# Mutating a nanobody against a pyrroline-5-carboxylate reductase dimerisation domain-containing protein

The target is a pyrroline-5-carboxylate reductase dimerisation domain-containing protein from Alphaproteobacteria.

Target sequence: MSQHAQIVRAMPNTPAAVMRGITVYVPNGNVPKQQAGVCGELLSSVGESVSIDDEGLMDAVTAVSGSGPAYVFLVIEAMAKAGIMSGLPPELAMRLARATVSGSGELARLSEETADQLRINVTSPGGTTAAALNVLMSDDGIQPIFDEAIKAAAKRSKELAG

Starting nanobody, numbered sequentially along the chain: EVQLVESGGGLVQPGGSLRLSCAASGYSVSDYLNGWYRQAPGKGREFVAAISWLGFTNYADSVKGRFTISRDNSKNTVYLQMNSLRAEDTAVYYCAAADLSADVLLYWGQGTQVTVSS

The predicted pose of the binder on its target:
Amino acid sequence: MSQHAQIVRAMPNTPAAVMRGITVYVPNGNVPKQQAGVCGELLSSVGESVSIDDEGLMDAVTAVSGSGPAYVFLVIEAMAKAGIMSGLPPELAMRLARATVSGSGELARLSEETADQLRINVTSPGGTTAAALNVLMSDDGIQPIFDEAIKAAAKRSKELAG
Amino acid sequence: EVQLVESGGGLVQPGGSLRLSCAASGYSVSDYLNGWYRQAPGKGREFVAAISWLGFTNYADSVKGRFTISRDNSKNTVYLQMNSLRAEDTAVYYCAAADLSADVLLYWGQGTQVTVSS
Repeated sequence: MSQHAQIVRAMPNTPAAVMRGITVYVPNGNVPKQQAGVCGELLSSVGESVSIDDEGLMDAVTAVSGSGPAYVFLVIEAMAKAGIMSGLPPELAMRLARATVSGSGELARLSEETADQLRINVTSPGGTTAAALNVLMSDDGIQPIFDEAIKAAAKRSKELAG
Repeated sequence: EVQLVESGGGLVQPGGSLRLSCAASGYSVSDYLNGWYRQAPGKGREFVAAISWLGFTNYADSVKGRFTISRDNSKNTVYLQMNSLRAEDTAVYYCAAADLSADVLLYWGQGTQVTVSS
């Protein structure tokens, strides 16, 4: 009995392993609509799935969600290392960083509020969070670093496609 | 060549149990996303259960608590244990597999009939 394999262009990501992934896929023009729907349902079983029409976006998708888990793990490392420099024992620093990122990710997943609104909700005027965000949101802060990181990842993704 | 062969279907009374098997060849079940779908007469194919390569599982709401997906890496086989079966579970059950390590390749079997009837 022959099995039929269909190639669906997709960019999954590693959190699919814990059922918290996001997969972006582009239906092949030759794939029947019913089979594309089954593929989308299977991909949704390990998180979210999103269909797009423009295959030209896949390098940017790769840069954001394909490589993105590594950026999140680096944030955990950076928070823990900075916490150590502020006097925390190393094991406590890492425990706090891991739990905070994991819990904030789950909150972002479950909440209907936008990410900026969630950030605003935990920021009191003149508080410790506001002080840290003044640094992170400065002209030399996180946004220009992410702009360049995403550009580099998307460029590399395009080079690997050939 | 990847092949998926379902077995274990049959006729069972309401409240009964069945275990479906999906024997896989051409890949290792521990490297792929594996799942079960079903299709009742006159209805679309619906998701039943999935198991990731790390062993995490997900289930459709209609089967949670009654069905369990598992795998045996030494036999390269994926299972669906179905307990407390109901008439609405009557369907053709399909196993499916996807390789998420590079380009996504989707495979499925030909299905096995499960009929829940008095």

Every structure here, and the effect of every mutation, was predicted by computer rather than measured.

## Trial 1: Ala50Val/Leu54Lys

As a result of Ala50Val/Leu54Lys, both in CDR2, the nanobody gained predicted affinity. Ala50 had only grazed the target's Met19 and Ser45, whereas valine packed against both and reached Val46 too. Lys54 rested on target Ala17 just as leucine had, and the binder's Tyr37 lost its hold on target Glu41.

Valine's two extra methyl groups plausibly filled a gap, although the pairing leaves the credit uncertain. Both mutations were carried forward.

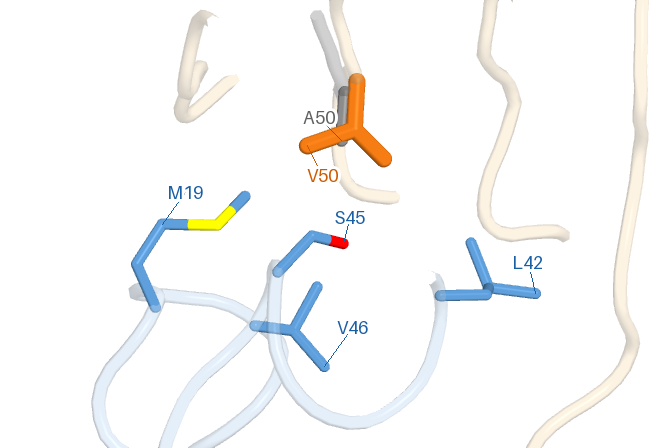
Ala50Val near target Met19, Leu42, Ser45 and Val46, with the old side chain in gray, the new one in orange and target residues in blue. The close-ups each come from a single predicted structure, whose polar contacts are dashed; the text counts only contacts that most of the models share.

## Trial 2: Val50Ala/Leu106Trp

After Val50Ala/Leu106Trp, predicted affinity was roughly level with the best design so far. Restoring alanine gave up the packing at position 50. In CDR3, Leu106 had touched target Val38 and Cys39. Tryptophan instead lay against Gln6, Val8, Cys39 and Leu42, hydrogen bonding to Gln6 through both backbone and side chain. The binder's Trp108 lost contact with target Gln35.

A gain at 106 may have offset a loss at 50, or neither may have mattered much. Neither was kept.

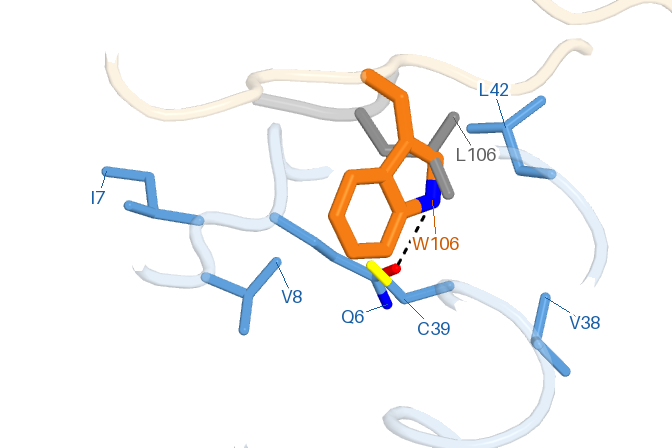
Leu106Trp among target Gln6, Val8, Val38, Cys39 and Leu42.

## Trial 3: Ser101Asn

Next came Ser101Asn in CDR3, and the predicted verdict was neutral. Neither side chain held a lasting contact with the target, so exchanging one small polar group for another probably changed little. The binder's Leu106 picked up target Leu42 without evident benefit, and serine stayed.

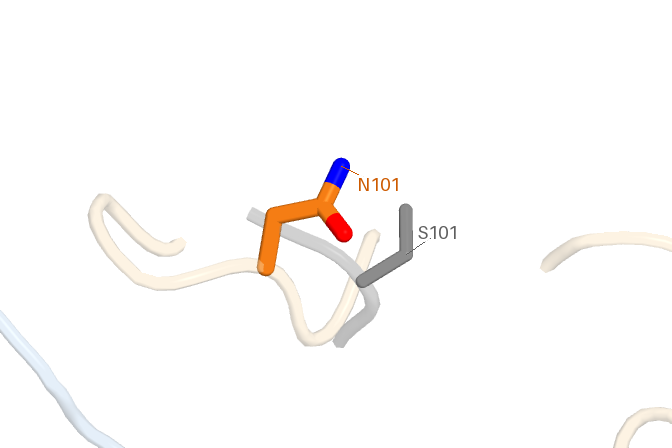
Ser101Asn, with no target residue close enough to draw.

## Trial 4: Leu33Ala/Phe56Ile/Asn58Lys

Carrying Leu33Ala/Phe56Ile/Asn58Lys, the nanobody was predicted to bind far more weakly than the best design so far. It could not be placed reliably on the target, so only the old contacts offer clues. Leu33, in CDR1, had packed against the helical target residues Leu42 and Val46. In CDR2, Phe56 had covered target Val18 and Met19, while Asn58 hydrogen bonded to the backbone of target Ser45.

The mutations shrank two hydrophobic side chains and replaced a short amide with a long, charged chain. Any of these could have hurt, and all were dropped.

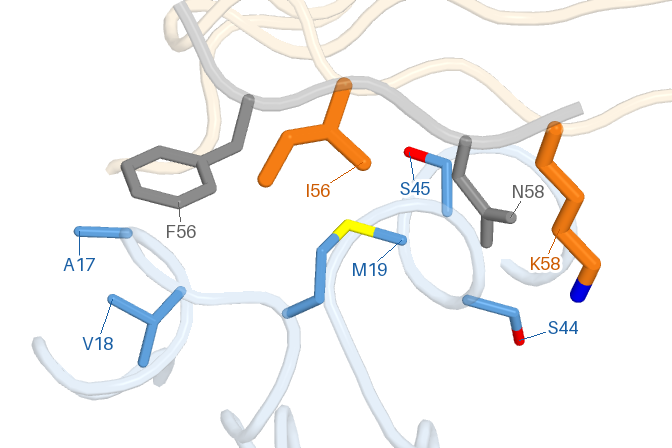
Phe56Ile and Asn58Lys near target Val18, Met19 and Ser45.

## Trial 5: Leu33Tyr/Phe56Val

Against the target, the Leu33Tyr/Phe56Val form performed far worse in prediction than the best design so far. Again, no dependable binding arrangement emerged. Tyrosine may have been too bulky or polar for leucine's place against target Leu42 and Val46, and valine may have been too short to cover target Val18 and Met19. The blame could not be divided, and both were discarded.

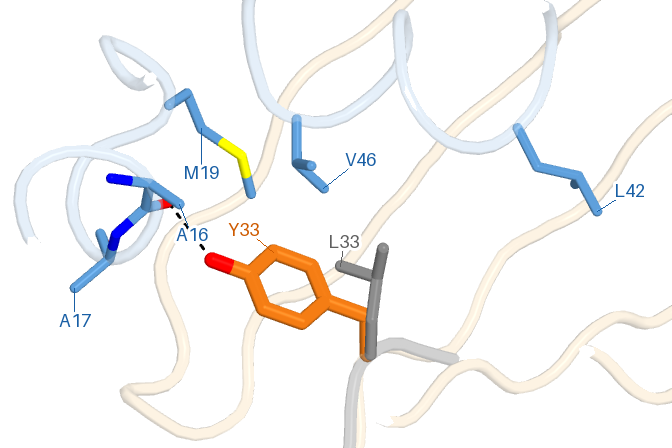
Leu33Tyr near target Ala17, Met19, Leu42 and Val46.

## Trial 6: Ser52Arg/Leu106Lys

With Ser52Arg/Leu106Lys, a great deal of predicted affinity was lost, and the nanobody's position became uncertain. Ser52, in CDR2, had sat against target Ala17 and hydrogen bonded to its backbone, a close fit that arginine would struggle to copy. Lysine brought a charge to position 106, where leucine had met the largely nonpolar target residues Val38 and Cys39. Either could explain the loss, and neither went forward.

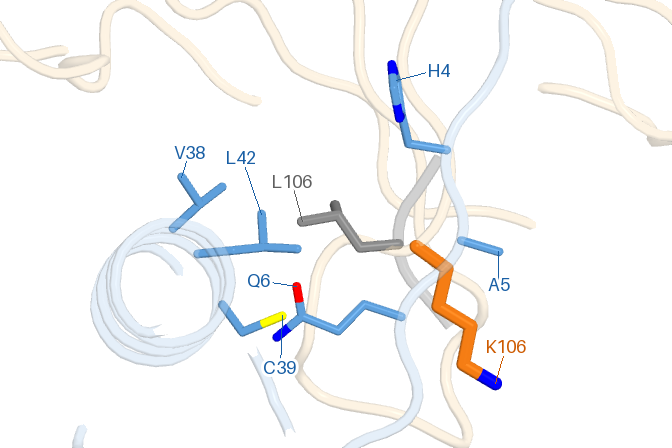
Leu106Lys, laid onto the earlier design's pose, near target Gln6, Val38, Cys39 and Leu42.

## Trial 7: Asn58Leu

After Asn58Leu, the binder showed a large loss of predicted affinity relative to the best design so far. The model gave no trustworthy placement for it. Leucine is close to asparagine in size but cannot make its side-chain hydrogen bond to the backbone of target Ser45. That points to the amide as the valuable feature, and suggests Asn58Lys could have contributed to the loss in trial 4. Asparagine was retained.

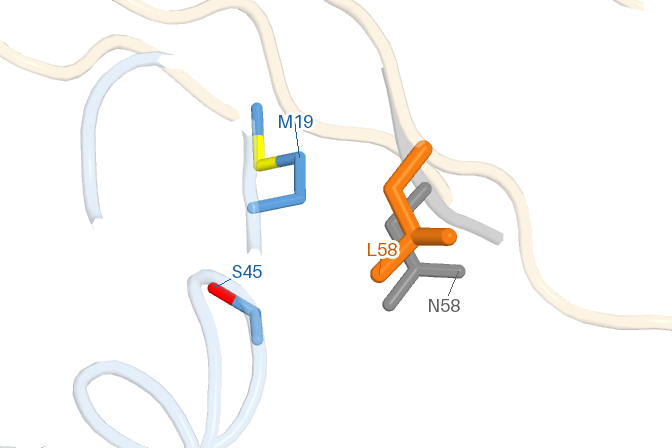
Asn58Leu beside target Met19 and Ser45.

## Trial 8: Tyr32Trp

For Tyr32Trp in CDR1, the computed verdict was a gain. Neither ring kept steady contact with the target. Elsewhere, the binder's Trp108 moved from target Gln35 to Val38, and its Arg45 let go of that same valine. These shifts do not clearly explain the result, though the larger ring may have helped shape the binder's own loops. Trp32 joined the best design so far.

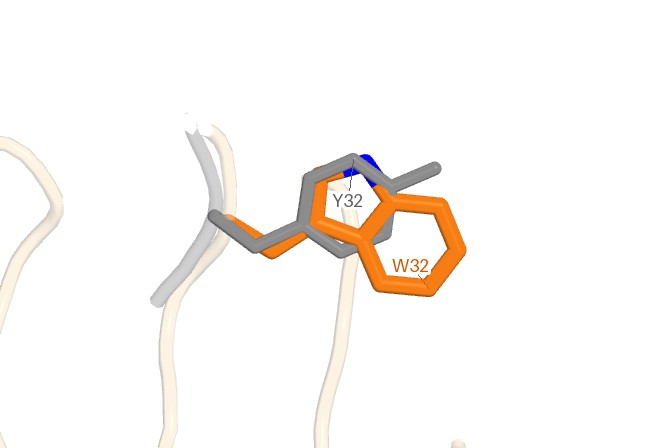
Tyr32Trp, with no target residue near enough to be shown.

## Trial 9: Val50Ala/Phe56Trp

Carrying Val50Ala/Phe56Trp, the nanobody was expected to be a much weaker binder than the best design so far. It had no convincing placement on the target. Val50 and Phe56 had both packed against target Met19, with Phe56 also covering Val18, so the pair altered two parts of one hydrophobic patch.

Alanine at 50 had been tolerated in trial 2, which casts suspicion on the bulky tryptophan, but the surrounding sequence differed. Both mutations were set aside.

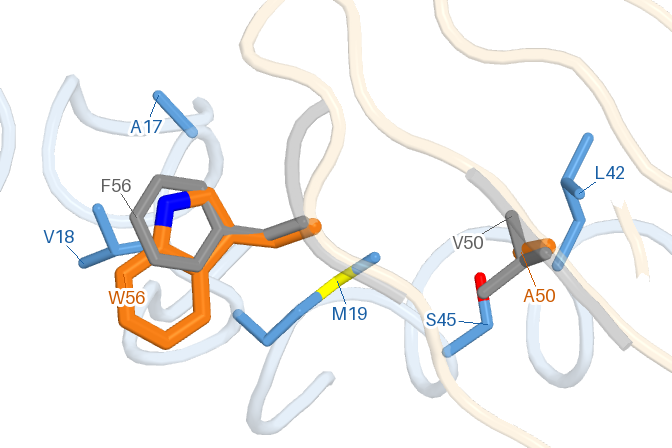
Phe56Trp and Val50Ala around target Val18, Met19, Leu42 and Ser45.

## Trial 10: Leu33Trp

The Leu33Trp form fared far worse in prediction than the best design so far. Leucine's contacts with target Leu42 and Val46 gave way to a complex too uncertain to interpret. Tryptophan is also hydrophobic, so size and shape were the likelier problem. Together with the variants containing alanine or tyrosine here, this suggested a site that suits a medium aliphatic side chain. Leucine remained.

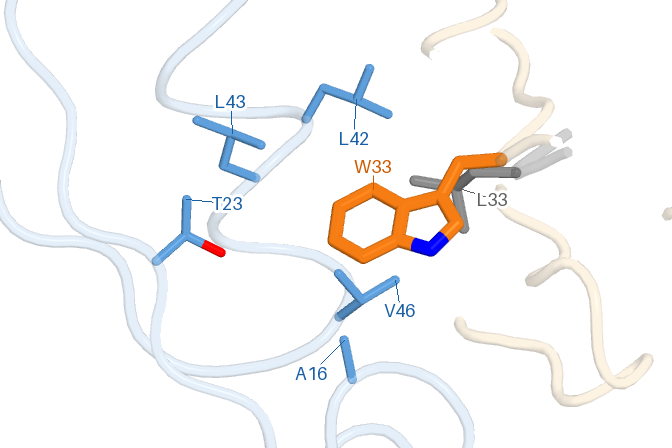
Leu33Trp among target Ala16, Thr23, Leu42, Leu43 and Val46.

## Trial 11: Val50Asn

As a result of Val50Asn, predicted affinity fell. Asparagine traded valine's packing on target Met19 for a hydrogen bond to target Ser45, and the binder's Tyr37 lost its bond to the backbone of target Leu42. A partly buried amide must give up its bonds to water, and one new hydrogen bond apparently did not repay the combined cost. Valine was kept.

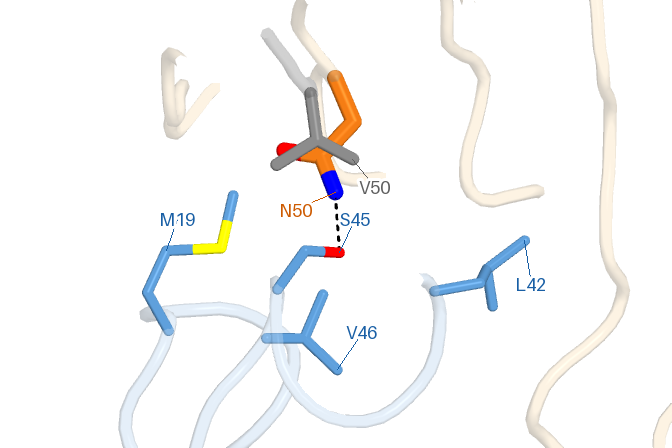
Val50Asn near target Met19, Leu42, Ser45 and Val46.

## Trial 12: Leu105Glu

After Leu105Glu in CDR3, predicted affinity was about equal to that of the best design so far. Leucine had only brushed target Ala5 and Gln6. Glutamate leaned on target Ile7, while the binder's Asn58 lost its packing on target Met19. Tolerance of so different a side chain suggests a fairly exposed position. The mutation was not adopted.

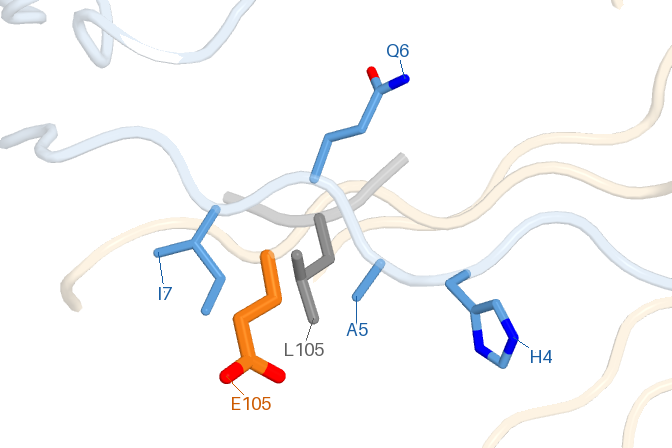
Leu105Glu alongside target His4, Ala5, Gln6 and Ile7.

## Trial 13: Ala102Pro

Ala102Pro followed, also in CDR3, and the predicted verdict was a gain. Alanine had shared a backbone hydrogen bond with target Ala10. Proline gave this up and packed against Met11 in the same target loop. Its ring offers more nonpolar surface and restricts the backbone, so it may have held CDR3 in a suitable shape. Pro102 was carried forward.

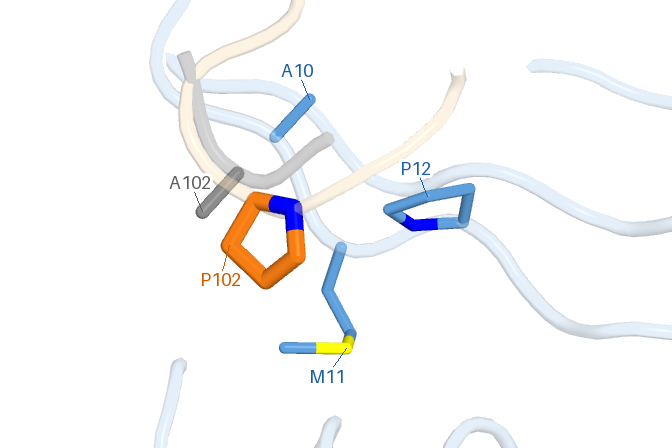
Ala102Pro beside target Ala10, Met11 and Pro12.

## Trial 14: Leu105Thr/Leu106Tyr/Tyr107Leu

Carrying Leu105Thr/Leu106Tyr/Tyr107Leu in CDR3, the nanobody was predicted to bind more strongly than the best design so far. Tyr106 kept leucine's backbone hydrogen bond with target Gln6 and its contact with Cys39. It gave up target Leu42 but packed on Gln6, Val8 and Gln35, and hydrogen bonded to the Gln35 backbone.

Thr105 only skimmed the target where leucine had rested on Ile7, and position 107 switched from target Ala5 to Gln3. Elsewhere, the binder's Tyr37 regained target Glu41, and its Pro102 reached target Pro12.

Tyrosine's ring and hydroxyl, bridging a target strand and helix, are a plausible source of the gain, but that mutation was never tested alone. All three were kept.

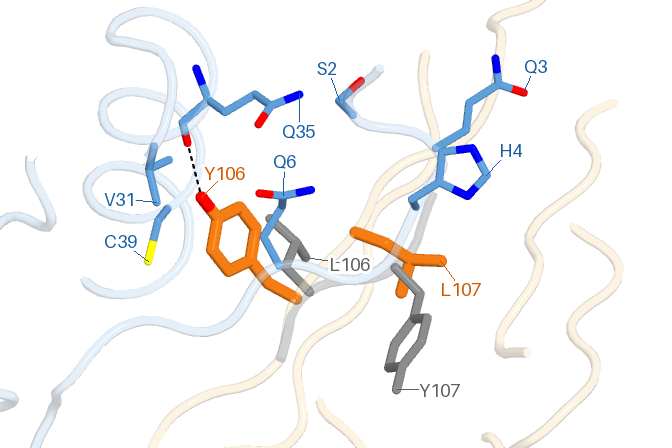
Leu106Tyr and Tyr107Leu near target Gln3, Gln6, Gln35 and Cys39.

## Trial 15: Ser52Ala

The Ser52Ala form performed far worse in prediction than the best design so far. Alanine still touched target Ala17 but could not hydrogen bond to its backbone. The binder's Tyr37 also lost packing on target Glu41, while its Arg45 picked up target Met1.

Only a hydroxyl had been removed, which suggests that this hydrogen bond was an important anchor. The loss with the arginine-containing pair in trial 6 fits that reading. Serine stayed.

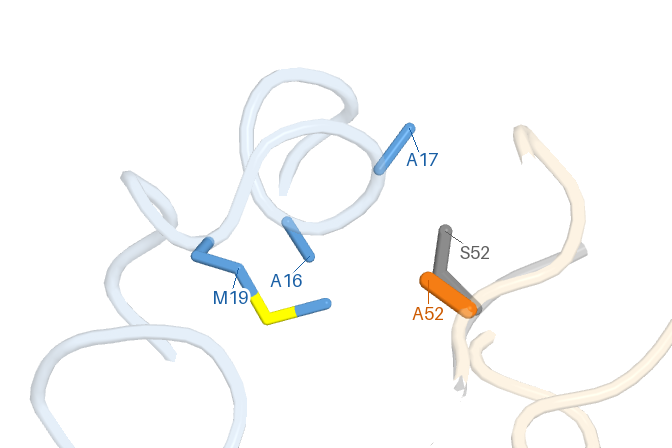
Ser52Ala near target Ala16, Ala17 and Met19.

## The resulting design

The best design overall came from trial 14 and carried Tyr32Trp/Ala50Val/Leu54Lys/Ala102Pro/Leu105Thr/Leu106Tyr/Tyr107Leu. It was predicted to bind far better than the starting nanobody, with moderate confidence in the modelled interface.

Final sequence: EVQLVESGGGLVQPGGSLRLSCAASGYSVSDWLNGWYRQAPGKGREFVAVISWKGFTNYADSVKGRFTISRDNSKNTVYLQMNSLRAEDTAVYYCAAADLSPDVTYLWGQGTQVTVSS

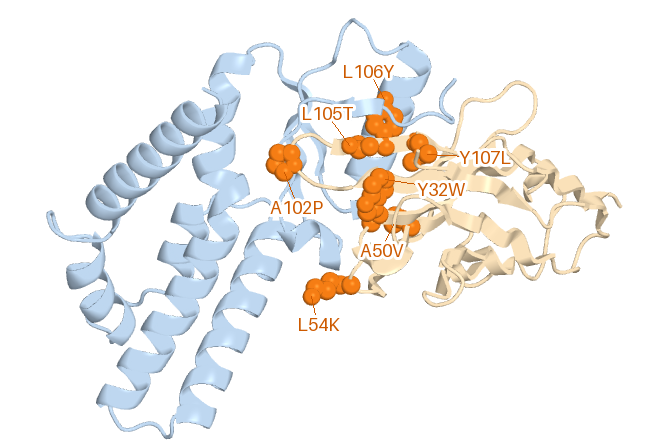
The whole final complex, with the target in pale blue, the binder in pale orange and side chains that differ from the start as orange spheres.

## What this target wants from a binder

The predictions favor short polar side chains that reach the target's backbone: binder Ser52 to target Ala17, and binder Asn58 to target Ser45. Nonpolar replacements at either position were very costly. Framework Tyr37 makes similar bonds to target Glu41 and Leu42, though it was never varied.

Around these anchors, the predictions favor closely fitted hydrophobic residues: binder Leu33 against target Leu42 and Val46, Val50 against target Met19 and Val46, and Phe56 over target Val18 and Met19. Avoid tryptophan at 33 and asparagine at 50. Every variant that changed Phe56 fared badly, but each also carried other mutations.

In CDR3, the favored design pairs its backbone with the target strand at Gln6 and Val8 through Tyr106 and Val104. It also sets Pro102 against target Met11 and Pro12, and forms a salt bridge from Asp103, which was not varied, to target Arg9. Position 106 appears to accept an aromatic ring, while lysine there is suspect. Binder positions 101 and 105 look more forgiving, and the predictions favor tryptophan at 32 even without direct contact.